# Editing an antibody Fv against a Synechococcus TIGR03792 family protein

The target is a TIGR03792 family protein from an unclassified Synechococcus, and its residues carry no prefix: MSDQPIAIEHLCFRVPPGGQRAFVLQDEQVWGPALHQQPGFLGKEVWLDAEDPELVHLIIRWASHAAWKAFPSEQAEALDRQMRPFYVRLEQAREYQLWQPDLLGEGQA

The starting antibody Fv has a heavy chain (H:) and a light chain (L:), each numbered sequentially: VH: QVQLVQSGAEVKKPGASVKVSCKAFGYTFFLTKIHWVRQAPGQGLEWVGWIFIDIGRTNYAQKFQGRVTMTRDTSISTAYMELSRLRSDDTAVYYCARSYVSTGDLYIWGQGTMVTVSS VL: DIQMTQSPSSVSASVGDRVTIACRASESTYGSVNWYQQRPGKAPQLLIYATDYLRSGVPSRFSGSGSGTDFTLTINSLQPEDFATYYCQQGYRSPLTFGGGTKLEIK

Predicted structure:
């Protein structure tokens, strides 16, 4: 039951100069099918950084932190190996809870 | 195919430091956290901390704050844990273990490194 | 910190028995609970992740269940090779924490 807070995964990648489109297309091809099959995946947005054109932000919504953490580590590693040629490095990885008045304003009541 | 191979056993005196290495073999050492977990003789598992390989960011259990330092050298696919001001209750097998950057399951473990602290 | 309380601390059982090991979290882990098997002298091995997902290669006699703060590892039809210590672990929030372990002895 969805009384768990929505979890937000934020990844920031540096890509080669001019490589933003190639990265985004590869991400859709490699991660898209796997994420759409994963229970609790809610969606992904891709943000192109307004100040540093080499930065690509992935904002991924999960129905819960548990749904996110159920993604198998070995599968994730294999998918990332297909992404590796398209980015220089990961710059940031952060986790957030989406503010939801009925779930987060008073904790887990 | 990914394997974690740790450095050999260490014998140290109280007050010394120890640095344990954990070398990854296989095709990826990116988007990875290397965790360190210790086990005193006859005891359970105790999480020491992790290092996020790509960024170098660390997170240590409060018990080890100020005494532990985790580092990595991505050019040789190696993570390190250094524990300083050793005391006898630091005697344990120290394991490195791998998780993907966004998960908390420890799906690959090194063979362990025995660290013995004796006067 | 999230405390993981594991029970029993030890159990003695016969081949063919069904064994259940319990783990309770001090607060919600949202199903981020993993189970490990450790044979004497060896590193732990992941058996089950995210409450009830069986790792590839782990025999189907192992299963996990749970919700909220209460989690269970079950071994159906115990085999001689299942002699080991079992640990639960929450992966929801740092510091990652383990249960105290359950030593399973086969008669």
């Amino acid at each position: 039951m969805s009384d768990q807070p929505i979890a937000i995964e934020h990844l920031c990648f540096r890509v080669p100069p001019g490589g933003q489109r190639a990265f985004v297309l590869q991400d859709e091809q490699v991660w898209g099918p796997a994420l759409h099959q994963q229970p609790g995946f809610l969606g992904k947005e891709v943000w192109l950084d307004a100040e540093d054109p080499e930065l690509v932000h992935l904002i991924i919504r999960w129905a819960s932190h548990a749904a996110w953490k159920a993604f198998p580590s070995e599968q994730a590693e294999a998918l990332d190996r297909q992404m590796r040629p398209f980015y220089v490095r990961l710059e940031q990885a952060r986790e957030y809870q989406l503010w939801q008045p009925d779930l987060l304003g008073e904790g887990q009541a | 195919q990914v394997q974690l191979v740790q450095s050999g056993a260490e014998v140290k005196k109280p007050g010394a430091s120890v640095k344990v290495s954990c070398k990854a073999f296989g095709y990826t050492f990116f988007l990875t956290k290397i965790h360190w977990v210790r086990q005193a003789p006859g005891q359970g598992l105790e999480w020491v901390g992790w290092i996020f390989i790509d960024i170098g960011r660390t997170n240590y259990a409060q018990k080890f704050q100020g005494r532990v330092t985790m580092t990595r050298d991505t050019s040789i696919s190696t993570a390190y844990m250094e524990l300083s001001r050793l005391r006898s209750d630091d005697t344990a097998v120290y394991y490195c273990a791998r998780s993907y950057v966004s998960t908390g399951d420890l799906y690959i473990w090194g063979q362990g490194t025995m660290v013995t602290v004796s006067s | 910190d999230i405390q993981m309380t594991q029970s029993p601390s030890s159990v003695s059982a016969s081949v063919g028995d069904r064994v259940t090991i319990a783990c309770r979290a001090s607060e919600s882990t949202y199903g981020s609970v993993n189970w490990y098997q450790q044979r004497p002298g060896k590193a732990p091995q992941l058996l089950i992740y995210a409450t009830d997902y069986l790792r590839s290669g782990v025999p189907s006699r192992f299963s996990g269940s749970g919700s909220g703060t209460d989690f269970t590892l079950t071994i159906n039809s115990l085999q001689p090779e299942d002699f080991a210590t079992y640990y639960c672990q929450q992966g929801y929030r740092s510091p990652l924490t383990f249960g105290g372990g359950t030593k399973l002895e086969i008669k």

Every structure described here, and every gain, loss or neutral effect, is a computational estimate rather than a measurement.

1. What does H:T28F do in CDR-H1, where the threonine has no consistent contact with the target? Prediction: The mutant is a poorer predicted binder than the starting design, which remains the current lead. The complex cannot be modelled with confidence, so there are no contacts to explain the loss. The edge of this loop may have trouble accommodating a large ring.

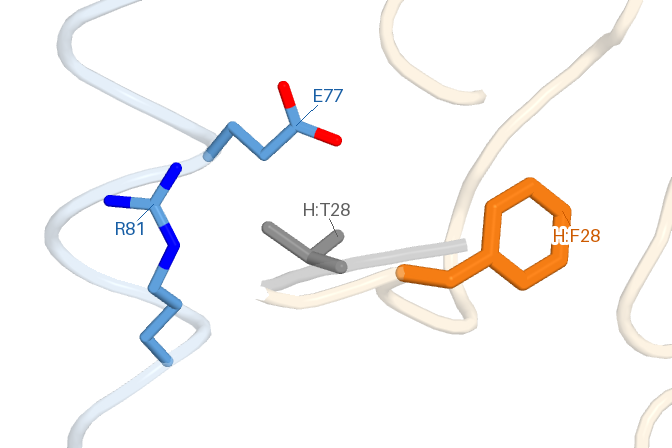
H:T28F with target E77 and R81, showing the old side chain in gray, the new one in orange and target residues in blue. In every panel, a dashed line is a polar contact in that particular model; the text counts only contacts that most of the models share.

2. H:I53, in CDR-H2, makes no lasting contact with the target. What happens when H:I53T makes it smaller and more polar? Prediction: Predicted binding is essentially unchanged, and the current lead stays. Threonine does not engage the target either, which probably explains why the two are interchangeable here.

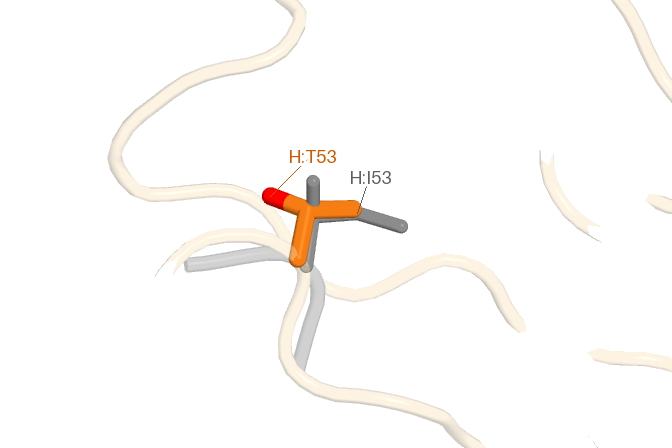
H:I53T, with no target residue near enough to be drawn.

3. The ring of L:Y53, in CDR-L2, rests against target A70. How does L:Y53N fare with a small amide in its place? Prediction: Predicted affinity rises, and this mutant becomes the current lead. Asparagine has no persistent contact with the target, so the contacts do not account for the gain. One possibility is that removing the ring lets neighboring residues settle more comfortably.

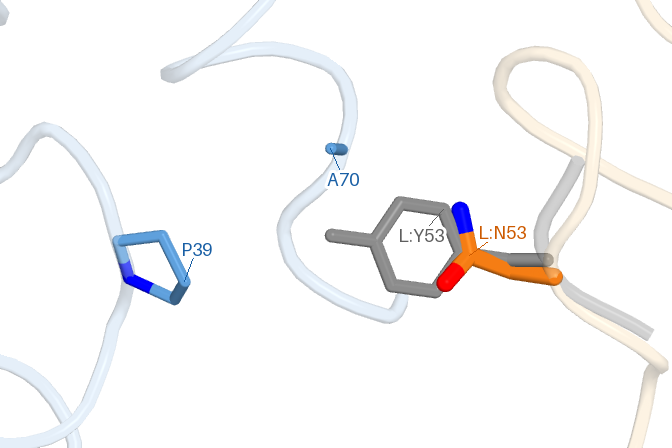
L:Y53N, shown with target P39 and A70.

4. In CDR-H3, H:T103 hydrogen-bonds to target S73. What follows from H:T103S, which keeps the hydroxyl and removes a methyl group? Prediction: The mutant comes out level in the prediction and is not carried forward. Serine bonds to the backbone of target F71 instead, while H:Y100 picks up contact with target W31. Exchanging one hydrogen bond for another appears to be a roughly even trade.

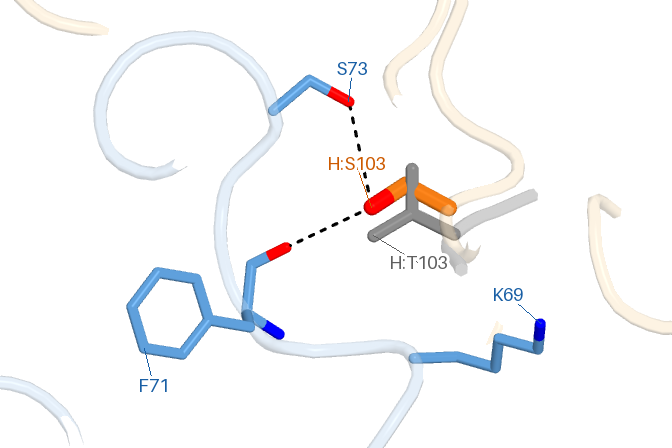
H:T103S alongside target K69, F71 and S73.

5. L:S32, in CDR-L1, only grazes target H65 and K69. What is the effect of placing an imidazole ring there with L:S32H? Prediction: Predicted affinity falls sharply, so the current lead keeps its serine. No reliable binding arrangement emerges for the mutant. Crowding is a plausible cause, since even serine reaches the target helix and histidine needs considerably more room.

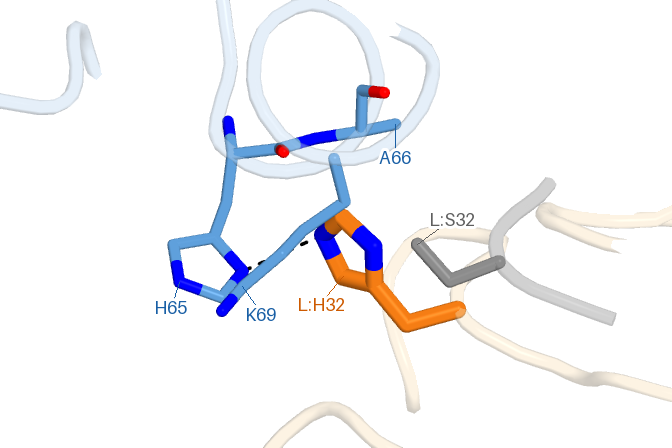
L:S32H with target H65, A66 and K69.

6. H:D54, in CDR-H2, lies against target L90. How does H:D54Y, an aromatic side chain in place of a short acid, suit this spot? Prediction: It gives a much poorer predicted binder and is set aside. The modelled complex is too uncertain for its contacts to be read. Tyrosine can pair well with leucine in general, but it may be too large here, or the loop may rely on aspartate to hold its shape.

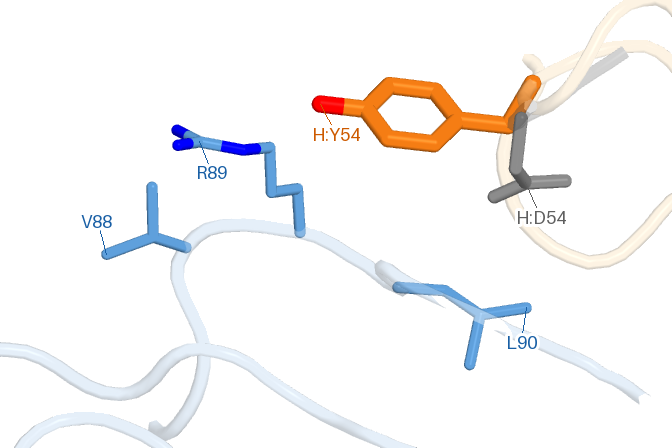
H:D54Y beside target V88, R89 and L90.

7. Also in CDR-H2, H:F52 sits against target L90 and A93. What comes of enlarging its ring with H:F52W? Prediction: Predicted affinity stays about the same, and the edit is not kept. Tryptophan retains both contacts and reaches target Q92, while H:V101 now meets target L90. The cost of fitting in a larger ring may cancel whatever the added contact provides.

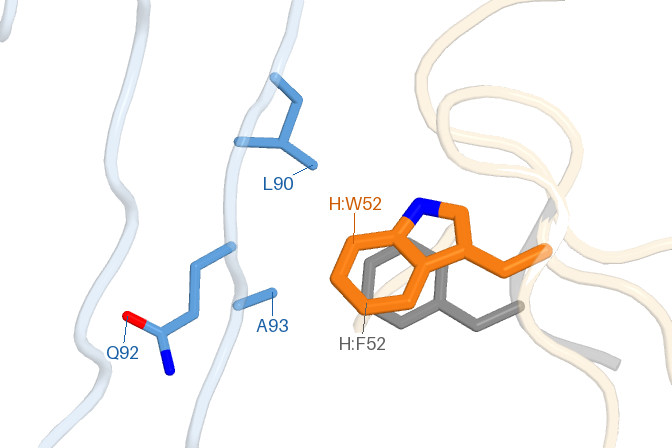
H:F52W with target L90, Q92 and A93.

8. H:Y27, in CDR-H1, leans on target E77 in the current lead. Does it matter when H:Y27F removes its hydroxyl? Prediction: Predicted binding is effectively unchanged, so tyrosine stays. Phenylalanine only brushes E77, which suggests that neither the hydroxyl nor the closer contact contributes much.

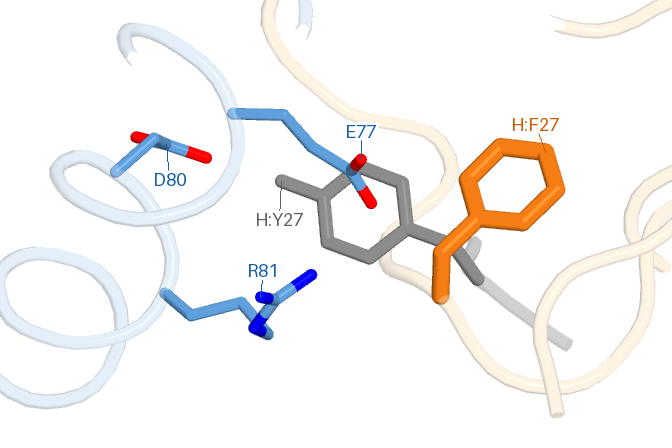
H:Y27F, drawn with target E77, D80 and R81.

9. H:D105, in CDR-H3, forms a hydrogen bond with target S73. What happens when H:D105N removes the charge while keeping nearly the same shape? Prediction: Predicted affinity is much higher, and the mutant takes over as the current lead. Asparagine still bonds to S73, so the gain does not come from a new partner. Electrostatics is the likely reason. S73 belongs to a stretch of target helix that also carries E74, E77 and D80, and a neutral amide can keep the bond without bringing another negative charge toward them. It should also be easier to strip of water than a carboxylate.

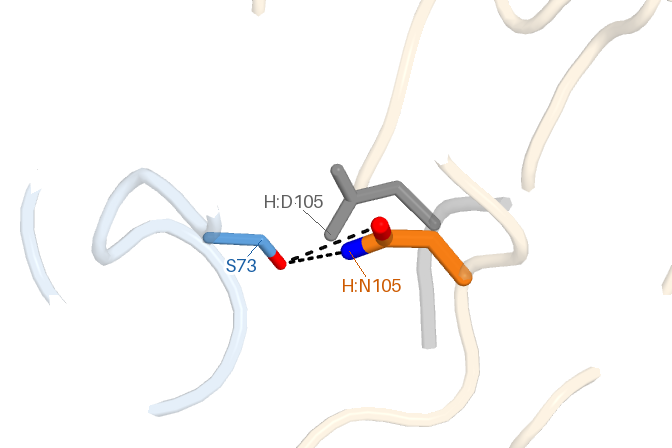
H:D105N next to target S73.

10. H:Y107, in CDR-H3, lies across target S73 and E74 and hydrogen-bonds to E77. How does H:Y107D compare? Prediction: The mutant comes out far behind in the prediction and is dropped. Aspartate keeps only a glancing contact with S73. Elsewhere in the loop, H:Y100 loses target A76, and H:S102 loses its packing against target W68 and its backbone hydrogen bond to K69. New bonds from H:R57 to the target A93 backbone and from L:S32 to target H65 do not compensate, and H:R57 also sits near the like-charged target R94. The edit probably does double harm, removing a ring that supports the loop and adding negative charge beside two target glutamates.

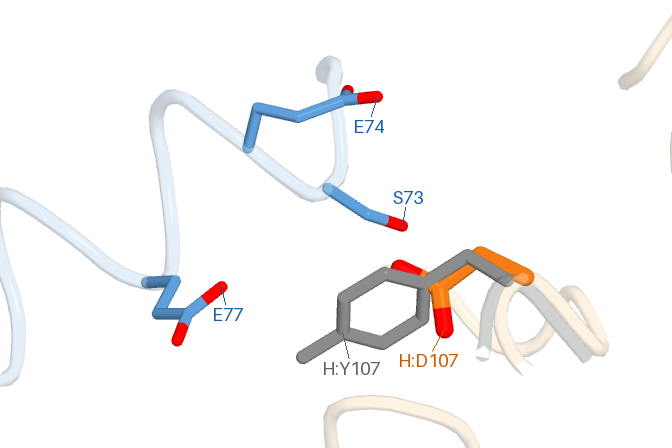
H:Y107D with target S73, E74 and E77.

11. L:G91, in CDR-L3, has no side chain and no regular contact with the target. What does a branched hydrophobic group do there in L:G91I? Prediction: Predicted binding is improved, making this the current lead. Isoleucine nestles against target K69, plausibly filling empty space beside the hydrocarbon part of the lysine. L:S32 gains a hydrogen bond to target H65 as L:Y30 loses touch with that residue, and H:R57 bonds to the target A93 backbone while approaching the positive R94. The same new bonds appear with H:Y107D, so the packing on K69 is the more distinctive explanation.

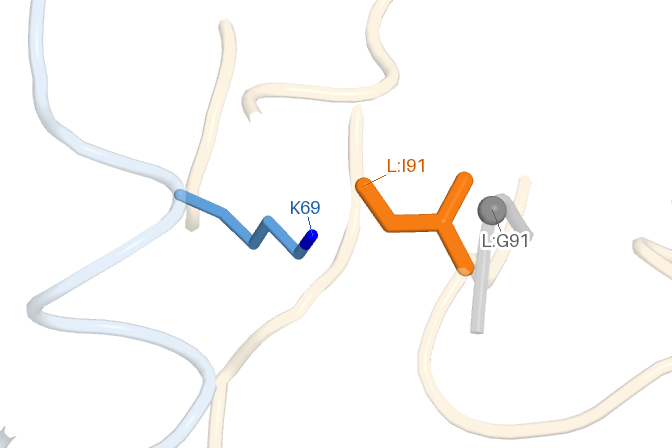
L:G91I beside target K69.

12. H:S102, in CDR-H3, hydrogen-bonds to target E9, makes backbone hydrogen bonds with W68 and K69, and rests against W68. What results when H:S102V makes it nonpolar? Prediction: Predicted affinity holds roughly steady, and the current lead keeps serine. Valine preserves the W68 packing and the backbone bond with K69 but gives up the other bonds, while H:F52 gains contact with target Q92. Added nonpolar surface may offset the lost polar interactions.

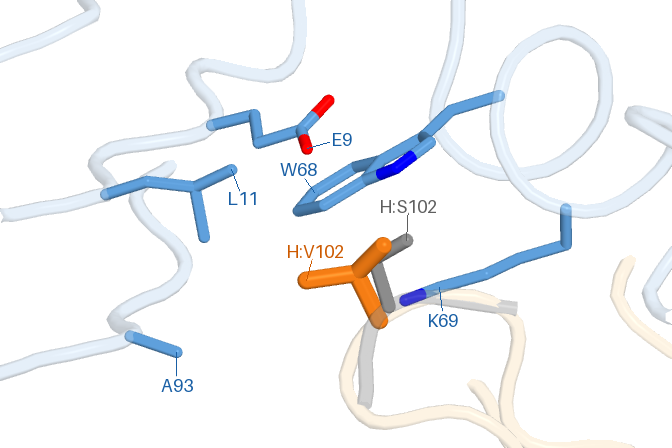
H:S102V among target E9, L11, W68, K69 and A93.

13. L:G31, in CDR-L1, lightly touches target A66. How does the design respond when L:G31V gives it a side chain? Prediction: Predicted binding is greatly reduced, and glycine stays. Valine finds no stable contact with the target, and losing so faint a touch hardly explains the size of the drop. The loop may need a backbone conformation that is easy for glycine and strained for a beta-branched residue.

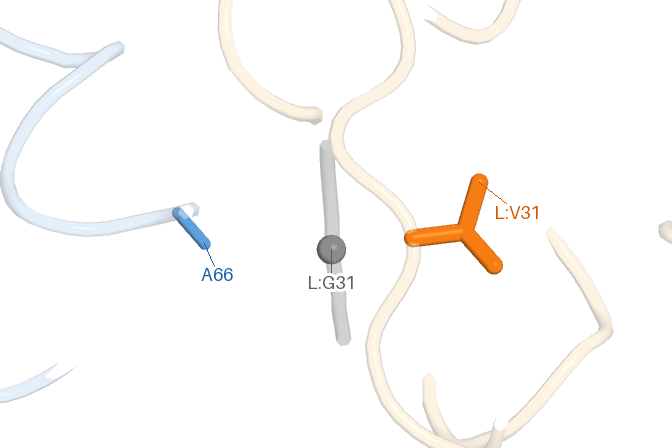
L:G31V, shown with target A66.

14. H:D54 still contacts target L90 in the current lead. What does H:D54I do by offering that leucine an aliphatic partner? Prediction: Predicted affinity is lower, so the edit is left behind. Isoleucine only skims target R89 and L90, although H:Y27 gains contact with target R81. With both tyrosine and isoleucine losing out, this position seems to favor a short polar residue, perhaps because it supports the turn of CDR-H2.

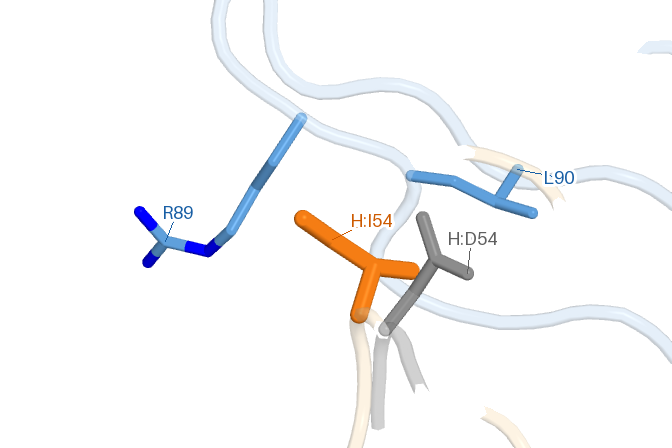
H:D54I with target R89 and L90.

15. H:Y100, in CDR-H3, presses against target A76 and E77. What changes when H:Y100L swaps its ring for an aliphatic side chain? Prediction: The mutant is about as good a predicted binder as the current lead, which stays in place. Leucine covers A76 and E77 and also meets target S73, while H:S102 loses its bond to target E9. The position appears to need some bulk against the helix more than it needs an aromatic ring.

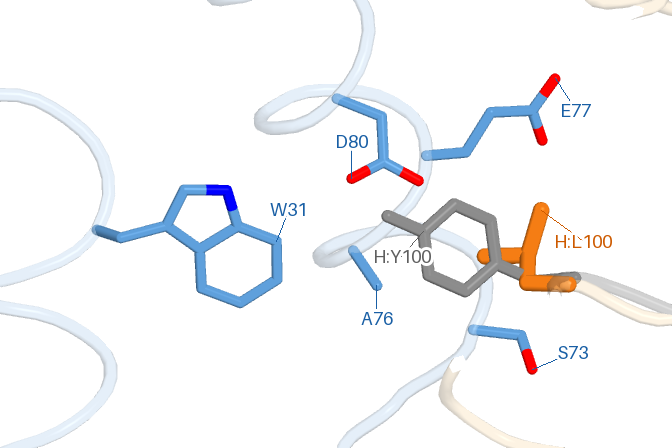
H:Y100L among target W31, S73, A76, E77 and D80.

16. H:F52 continues to rest on target L90 and A93. How does the smaller side chain of H:F52L fare? Prediction: The mutant comes out ahead in the prediction and becomes the current lead. Leucine touches L90 and A93 only lightly, so direct contact does not explain the improvement. Given that tryptophan adds contact without benefit, a smaller, more flexible residue may let the surrounding loops sit more easily against the target strand than either ring does.

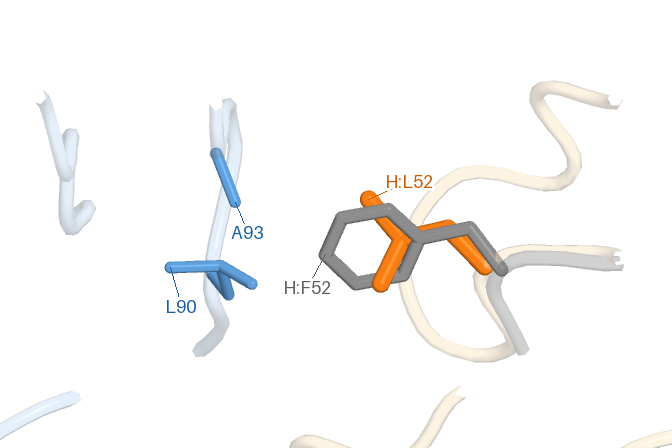
H:F52L alongside target L90 and A93.

17. H:L31, in CDR-H1, is tucked against target F13, D80 and Y87. What is the effect of moving its branch point with H:L31I? Prediction: Predicted binding is about unchanged, and leucine is retained. Isoleucine keeps F13 and D80 but loses Y87, suggesting that this patch accepts either shape of medium-sized hydrophobic side chain.

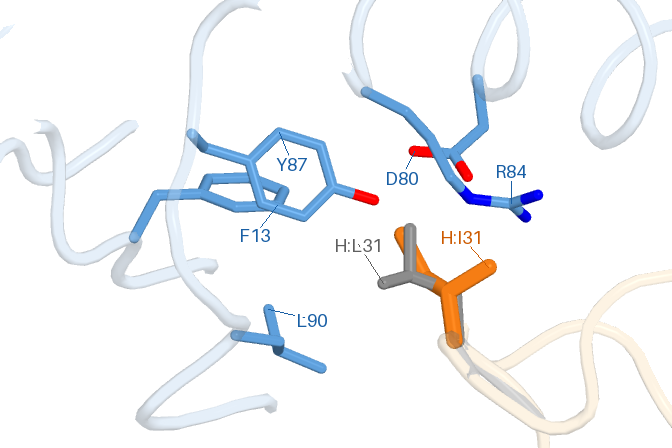
H:L31I with target F13, D80, R84, Y87 and L90.

The best design overall is mutant 16, which carries L:Y53N, H:D105N, L:G91I and H:F52L. It is a far better predicted binder than the starting design, and its interface is modelled with confidence.

Its sequence is: VH: QVQLVQSGAEVKKPGASVKVSCKAFGYTFFLTKIHWVRQAPGQGLEWVGWILIDIGRTNYAQKFQGRVTMTRDTSISTAYMELSRLRSDDTAVYYCARSYVSTGNLYIWGQGTMVTVSS VL: DIQMTQSPSSVSASVGDRVTIACRASESTYGSVNWYQQRPGKAPQLLIYATDNLRSGVPSRFSGSGSGTDFTLTINSLQPEDFATYYCQQIYRSPLTFGGGTKLEIK

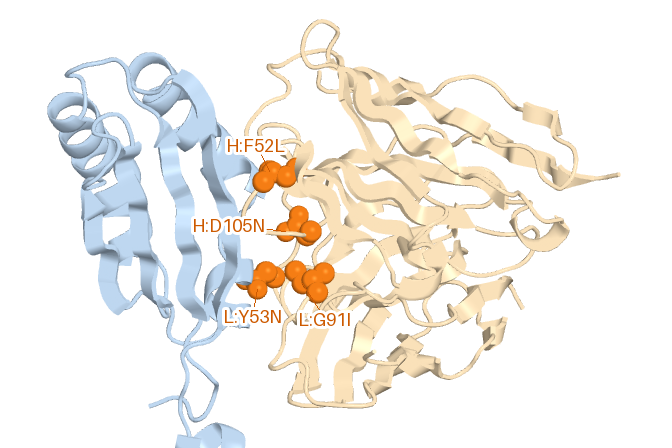
The whole final complex, with the target in pale blue, the binder in pale orange and the side chains that differ from the start as orange spheres.

What does this target want from a binder? The predictions favor a CDR-H3 that meets the acidic helix around target S73, E74 and E77 with neutral or positive side chains. H:N105 and H:T103 hydrogen-bond to S73, and H:Y107 supplies both a ring for packing and a bond to E77. Salt bridges join H:R98 to E77 and, from the light chain, L:R55 to E74. There is some latitude nearby, with tyrosine or leucine accepted at H:100, serine or valine at H:102, and threonine or serine at H:103.

Around that center, the predictions favor aliphatic side chains of moderate size: isoleucine at L:91 against target K69, leucine or isoleucine at H:31 against target F13, and leucine at H:52 near target L90. Asparagine is preferred to tyrosine at L:53, even though it makes less contact. In the final model, H:I55 and H:R57 hold the target strand from E91 to A93, L:Y30 meets target Q4 and P5, and L:Y92 meets target H65 and Q97, though no mutant tests these positions.

The predictions argue against negative charge facing the acidic helix at H:105 or H:107, and against trading the aspartate at H:54 for a bulky hydrophobic residue. They also favor leaving H:T28, L:G31 and L:S32 small, since the larger side chain tried at each lowers predicted affinity.